# Side-chain substitutions in a minibinder against a DUF1844 protein

A site that mixes methionine-bearing helices, acidic side chains and proline-containing loops poses a chemical problem: a binder must cover nonpolar surface without depriving the polar groups around it of partners. Here the site belonged to a bacterial DUF1844 domain-containing protein, and the binder was a three-helix design of 70 residues. All structures and binding effects described were predicted, not measured.

Target sequence: MMSEQKKACGSAEATGGRCNGNGNGYCKMPEVTFSAFIMSLNTSVLYHLGEIPDPNTKQKNIDKELARHTIDTLVLLEEKTKGNLTEEEAEMLGEIVYDVKMRYVRSMK

Starting binder: PGFIPAFIRILIRELRWLLPRIKDEKIRERIKEDIRELKEALKGLNKAKLLKAFEINADVMYFQRILAKQ

Predicted complex (target, then binder):
């Protein structure tokens, strides 16, 4: 059954912050990871290819030159990080580079 | 692949960090809905949920700008 237990340091999240001093949620900014950075670049490509809308205006802001520039950035990162990525990171980056290139080609047809 | 769930969990943590710091009630409600959608995506991924996760990543970047201007 659903537990009424939550972030119960001191039995409440009642005060501001919602911080228990050493929690991993509300007090500390999430850590920077390579995967999160690469995923943000992928988001930028999708945005400039018109595949996701602007989160404020909900309009598509297509800019294929900037999309290509961001794809080139991802390709550069793939080359510069050779031999320095975990297996998971290398798989992710390779899949993303392939996917964005294919999406770019389709956008030009 | 295994990195997509990790990415989604990172987004949830970013949204949770933002939520108590955003004053605009409408944006706070968007954050809560985005978290709910990411949790649903973790239950079963497909192309639509993956695209939604990237839309939410764009939301995170927008919400960070809102916070910076508060």
């Amino acid at each position: 059954m659903m537990s009424e237990q939550k972030k119960a340091c001191g039995s409440a999240e009642a005060t501001g912050g919602r911080c228990n001093g050493n929690g991993n949620g509300y007090c500390k900014m999430p850590e920077v990871t390579f995967s999160a950075f690469i995923m943000s670049l992928n988001t930028s490509v999708l945005y400039h290819l018109g595949e996701i809308p602007d989160p404020n205006t909900k309009q598509k802001n297509i800019d294929k030159e900037l999309a290509r520039h961001t794809i080139d950035t991802l390709v550069l990162l793939e080359e510069k990080t050779k031999g320095n990525l975990t297996e998971e990171e290398a798989e992710m980056l390779g899949e993303i580079v392939y996917d964005v290139k294919m999406r770019y080609v389709r956008s030009m047809k | 692949p295994g990195f997509i769930p990790a990415f989604i969990r990172i987004l949830i943590r970013e949204l949770r960090w933002l939520l108590p710091r955003i004053k605009d009630e409408k944006i706070r409600e968007r954050i809560k809905e985005d978290i709910r959608e990411l949790k649903e995506a973790l239950k079963g991924l497909n192309k639509a949920k993956l695209l939604k996760a990237f839309e939410i990543n764009a939301d995170v970047m927008y919400f960070q700008r809102i916070l910076a201007k508060q």

Each variant was made from, and compared with, the best design so far.

## A58L

The predicted effect of A58L, in binder helix 3, was strongly negative. Alanine had rested against target P55, whereas the leucine variant could not be placed on the target with confidence. The loop may lie too close to admit a larger side chain. Alanine was kept.

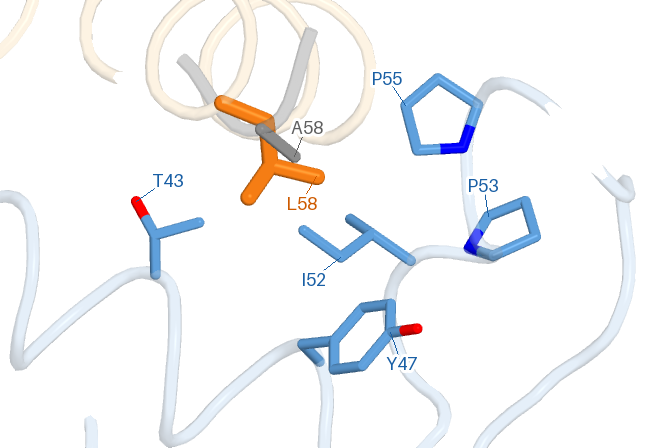
A58L near target I52, P53 and P55, with the old side chain gray, the new one orange and target residues blue. Each close-up shows one of several predicted models, with close polar atoms joined by dashes; the text counts only contacts that most of the models share.

## N57Q

N57Q, also in helix 3, was essentially neutral in prediction. Both amides touched and hydrogen-bonded to target T43, which may explain the tolerance. The longer glutamine also reached target S40, while binder R21 lost a hydrogen bond to the backbone of target C27. The substitution was not adopted.

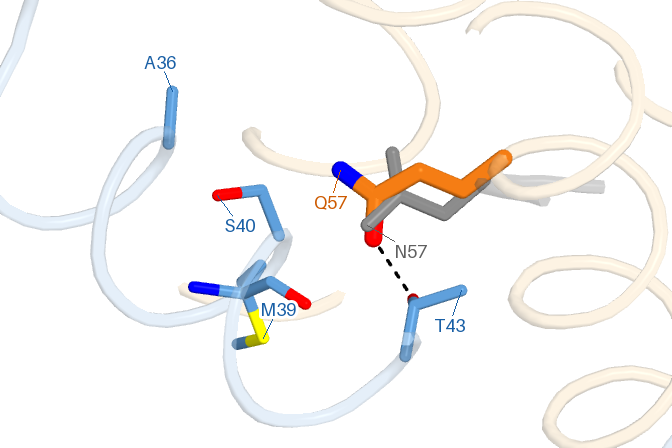
N57Q beside target M39, S40 and T43.

## I10A/Y62E

Together, I10A and Y62E had a strongly negative predicted effect and were discarded. Binder I10, in helix 1, had touched target A36, and binder Y62, in helix 3, had lain against target P55 and N56, hydrogen-bonding to the latter. No reliable complex emerged. Both substitutions removed nonpolar surface, but their contributions could not be separated.

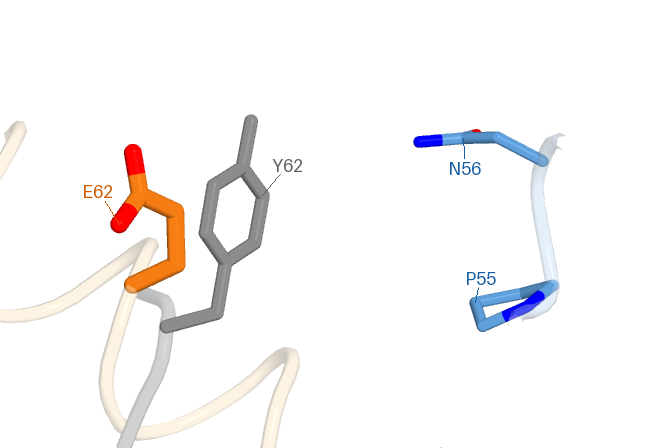
Y62E beside target P55 and N56.

## R13Q

For R13Q, in helix 1, the predicted effect was strongly positive. Arginine had only grazed target P30, whereas glutamine settled against it, although binder R21 lost its hydrogen bond to the backbone of target C27. A shorter, uncharged side chain plausibly suited a proline ring with target K28 nearby. This variant became the best design so far.

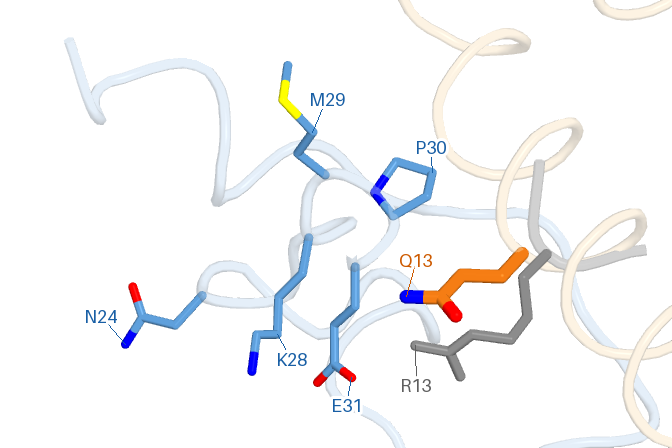
R13Q near target K28, M29 and P30.

## F3I

F3I, near the start of helix 1, produced a large negative predicted effect. Phenylalanine had spanned target M39, M92 and E95; isoleucine reached target E88 and M92. A new contact between binder M61 and target S40 apparently did not make up for the broad aromatic ring, which was retained.

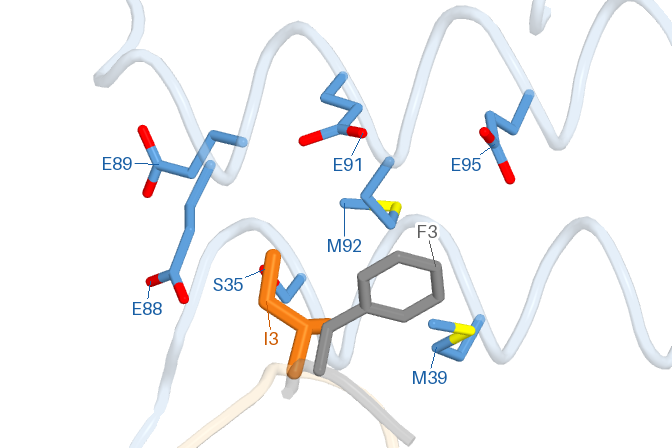
F3I among target M39, E88, M92 and E95.

## L51F

The helix 3 substitution L51F was strongly negative in prediction and was rejected. Phenylalanine kept leucine's contact with target I52 and added target E51, and binder I10 gained target A36. However, binder W17, E55 and A58 lost their respective contacts with target K28, P53 and P55, suggesting that the bulkier ring disturbed the fit against both loops.

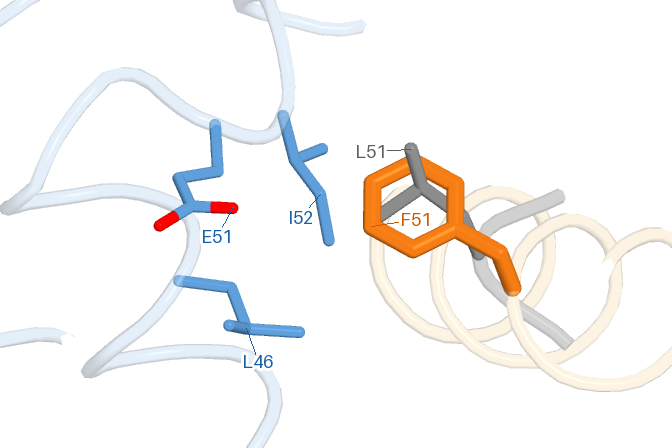
L51F beside target L46, E51 and I52.

## E55P

With E55P, the predicted effect was strongly negative. The binder's glutamate had lain against target I52 and P53, and the variant yielded no trustworthy binding arrangement. Proline lacks the backbone NH needed for helical hydrogen bonding, so it may have distorted helix 3 besides removing those contacts. Glutamate stayed.

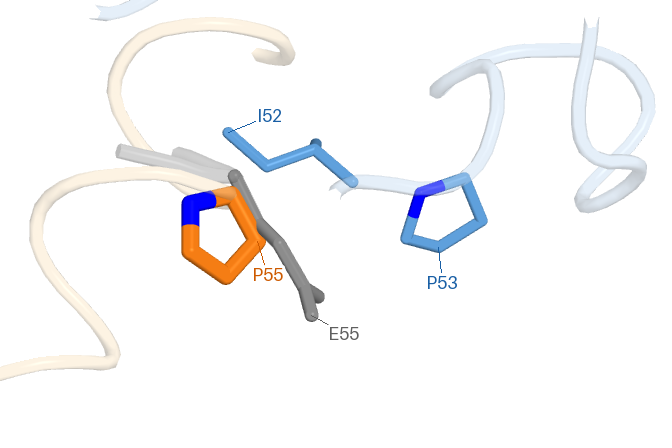
Binder E55P beside target I52 and P53.

## G2R/A6K

The helix 1 pair G2R/A6K had a positive predicted effect. Binder R2, like the glycine before it, merely brushed target E88. Binder A6 had lacked a steady partner, but lysine lay against target E88 and formed a salt bridge with it. Charge complementarity was a plausible explanation, though this variant did not separate the substitutions. Both were carried forward.

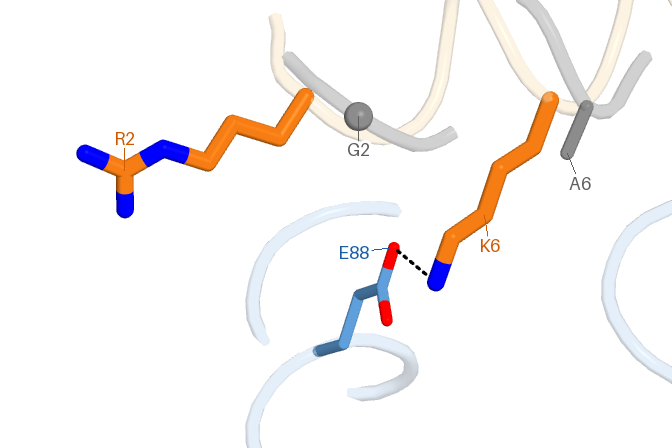
G2R/A6K near target E88.

## R30A

In helix 2, R30A gave a negative predicted effect. Arginine had hydrogen-bonded to the backbone of target P55, despite sitting near the like charge of target K58. Alanine made no lasting contact, and the binder shifted. The hydrogen bond seemed to outweigh any repulsion, and arginine was kept.

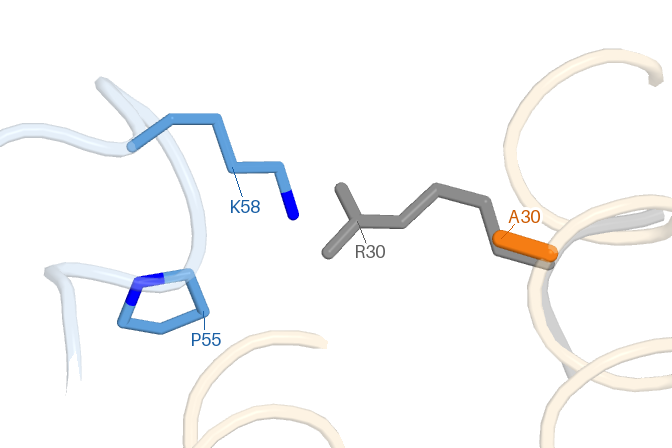
R30A near target P55 and K58.

## K6T

The predicted effect of K6T was negative, so lysine remained. The packing and salt bridge with target E88 disappeared, and threonine found no steady partner, although binder N57 gained a hydrogen bond to the backbone of target M39. Because binder R2 was still present, this comparison supported a contribution from the lysine itself.

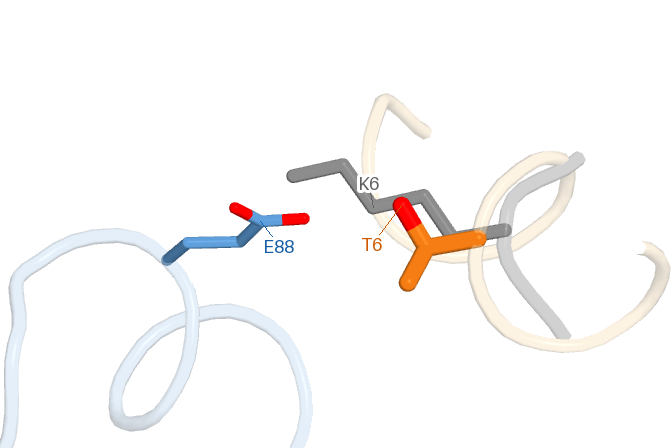
K6T near target E88.

## R30Y/N57G

Combining R30Y with N57G had a strongly negative predicted effect. Binder R30 had hydrogen-bonded to the backbone of target P55, and binder N57 to target T43; without them, the complex could not be modelled confidently. Glycine may also have loosened helix 3, but neither substitution could be blamed alone. Neither was kept.

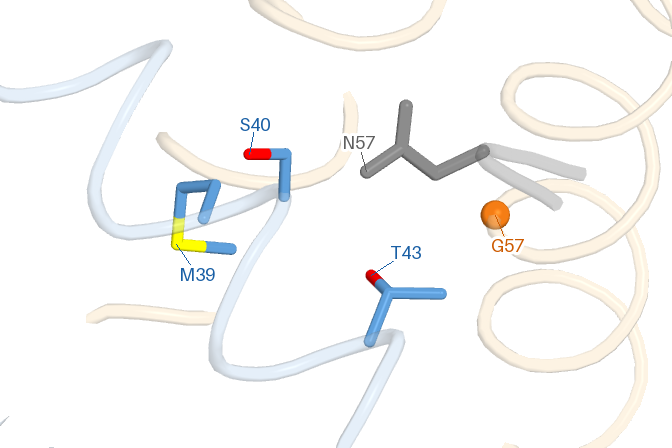
N57G beside target M39, S40 and T43.

## N57Q/D59H

N57Q/D59H, in helix 3, was negative in prediction and was set aside. Glutamine again held target T43 and reached target S40. Aspartate had skimmed target P55 and K58, whereas histidine pressed against that proline; binder I10 also gained target P30. Since N57Q alone had been neutral in an earlier design, D59H was the likelier cause, perhaps through lost attraction to target K58.

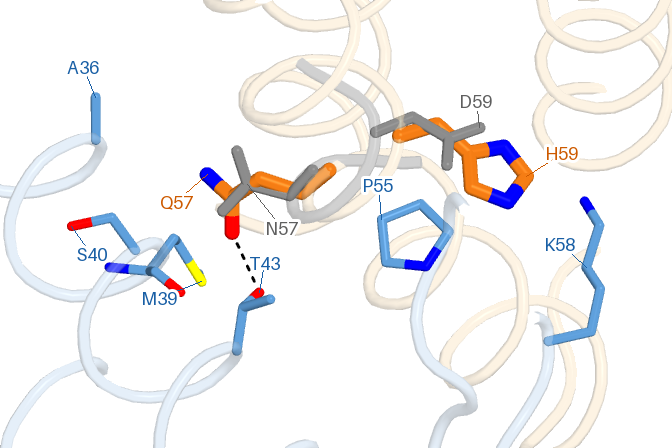
N57Q/D59H with target S40, T43, P55 and K58.

## F7M

A negative predicted effect followed F7M in helix 1. Methionine still touched target M39, but binder F3 lost that residue and binder Q13 lost target P30. The rigid ring, which was retained, may have supported neighbouring contacts better than a flexible chain.

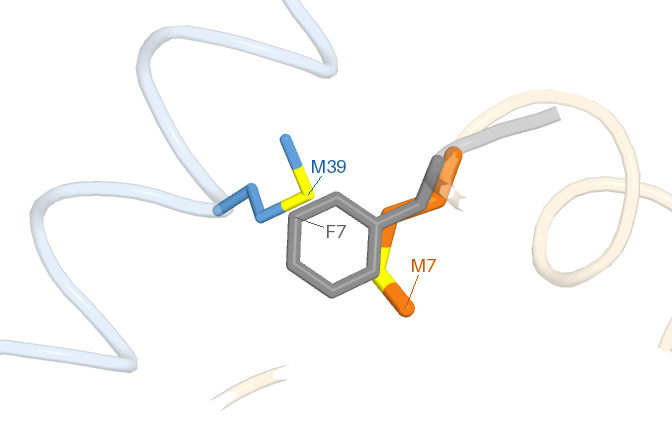
F7M beside target M39.

## I4Y

I4Y, in helix 1, had a positive predicted effect. Isoleucine had scarcely reached target M39, while tyrosine lay against target M39 and E95 and hydrogen-bonded to the glutamate. The binder shifted, its F3 exchanging target M39 for E91. A ring tipped with a hydroxyl appeared to suit this boundary between nonpolar and acidic surface. The substitution joined the best design so far.

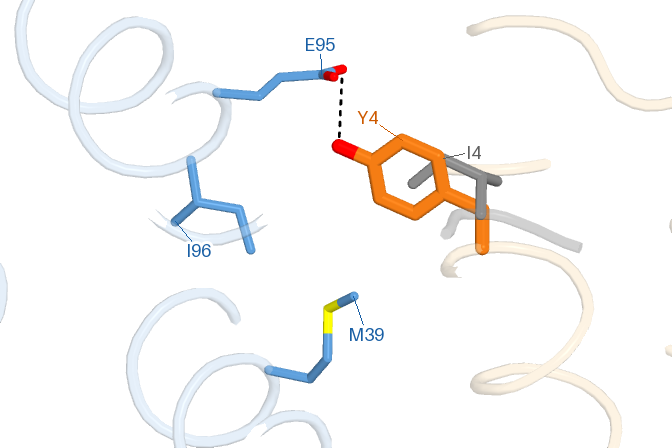
I4Y beside target M39, E95 and I96.

## F7V

For F7V, the predicted effect was strongly negative. Valine kept target M39 and added target M92; binder L11 and N57 also gained target M39, and binder R16 gained target Y26. Yet binder Y4 lost target M39 and binder Q13 lost target P30. As with methionine, removing the ring seemed to unsettle helix 1 packing, despite the new contacts. Phenylalanine stayed.

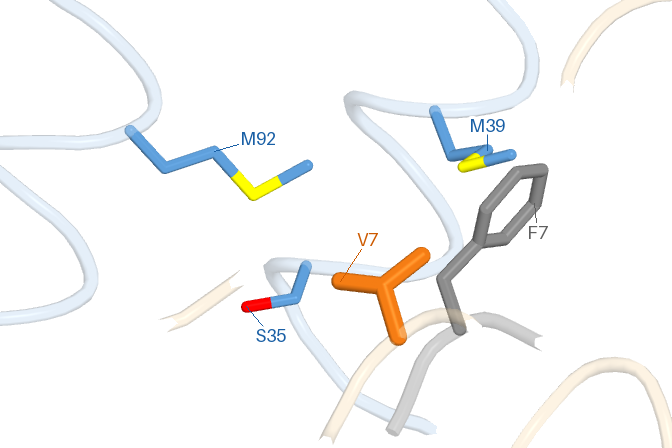
F7V near target S35, M39 and M92.

## Y62W

Y62W left predicted binding about unchanged and was not adopted. Tryptophan covered target P55 and N56 as tyrosine had, but without the hydrogen bond to the asparagine. Aromatic packing therefore probably mattered more here than that bond.

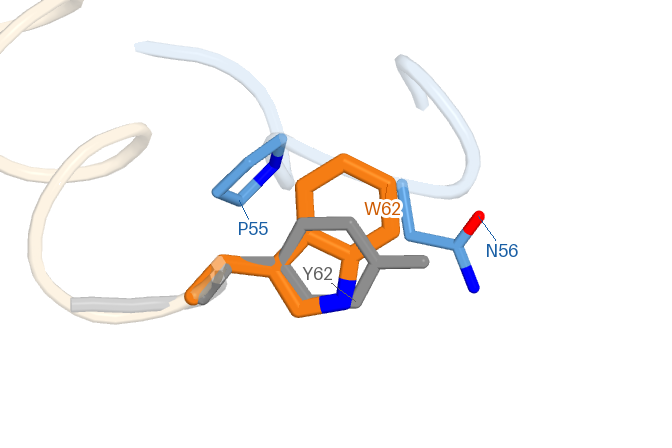
Y62W beside target P55 and N56.

## F3Y

The predicted effect of F3Y was roughly neutral. Phenylalanine had touched target E88, E91, M92 and E95; tyrosine lay against target E91 and M92 and hydrogen-bonded to target E95. Binder Y4 lost its own hydrogen bond to that glutamate, so one bond may simply have replaced another. Phenylalanine was kept.

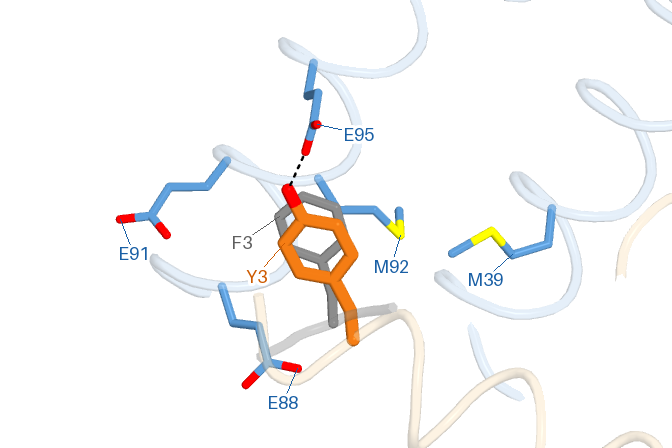
F3Y among target E88, E91, M92 and E95.

## G2R/I4Y/A6K/R13Q

The best design overall carried G2R/I4Y/A6K/R13Q. Relative to the start, the predicted effect was strongly positive, and the interface was modelled with confidence.

Final binder: PRFYPKFIRILIQELRWLLPRIKDEKIRERIKEDIRELKEALKGLNKAKLLKAFEINADVMYFQRILAKQ

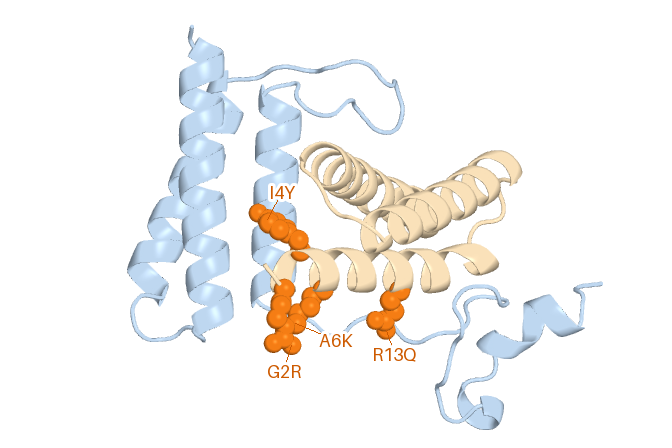
The final complex, with the target pale blue, the binder pale orange and the G2R/I4Y/A6K/R13Q side chains as orange spheres.

## What the predictions favored

On binder helix 1, the predictions favored aromatic side chains facing the target helices around M39, M92 and E95: phenylalanine or tyrosine at position 3, tyrosine at 4 and phenylalanine at 7. They also favored lysine at 6, paired with target E88, and glutamine over arginine at 13, against target P30. Binder R2 was never tested alone.

On the other binder helices, the preferred design had arginine at 30 reaching the backbone of target P55, an amide at 57 for target T43, and an aromatic ring at 62. Binder L51, E55 and the small A58 fitted the target loop from I52 to P55. Binder W17 and F54 also lined the interface but were never varied.

The predictions argued against nonaromatic replacements at binder positions 3 and 7, added bulk at 51 or 58, proline at 55, and shortening K6 or R30. I10A/Y62E, R30Y/N57G and N57Q/D59H were unfavorable as pairs. Extra contacts did not reliably improve predicted binding, particularly when established ones were lost elsewhere.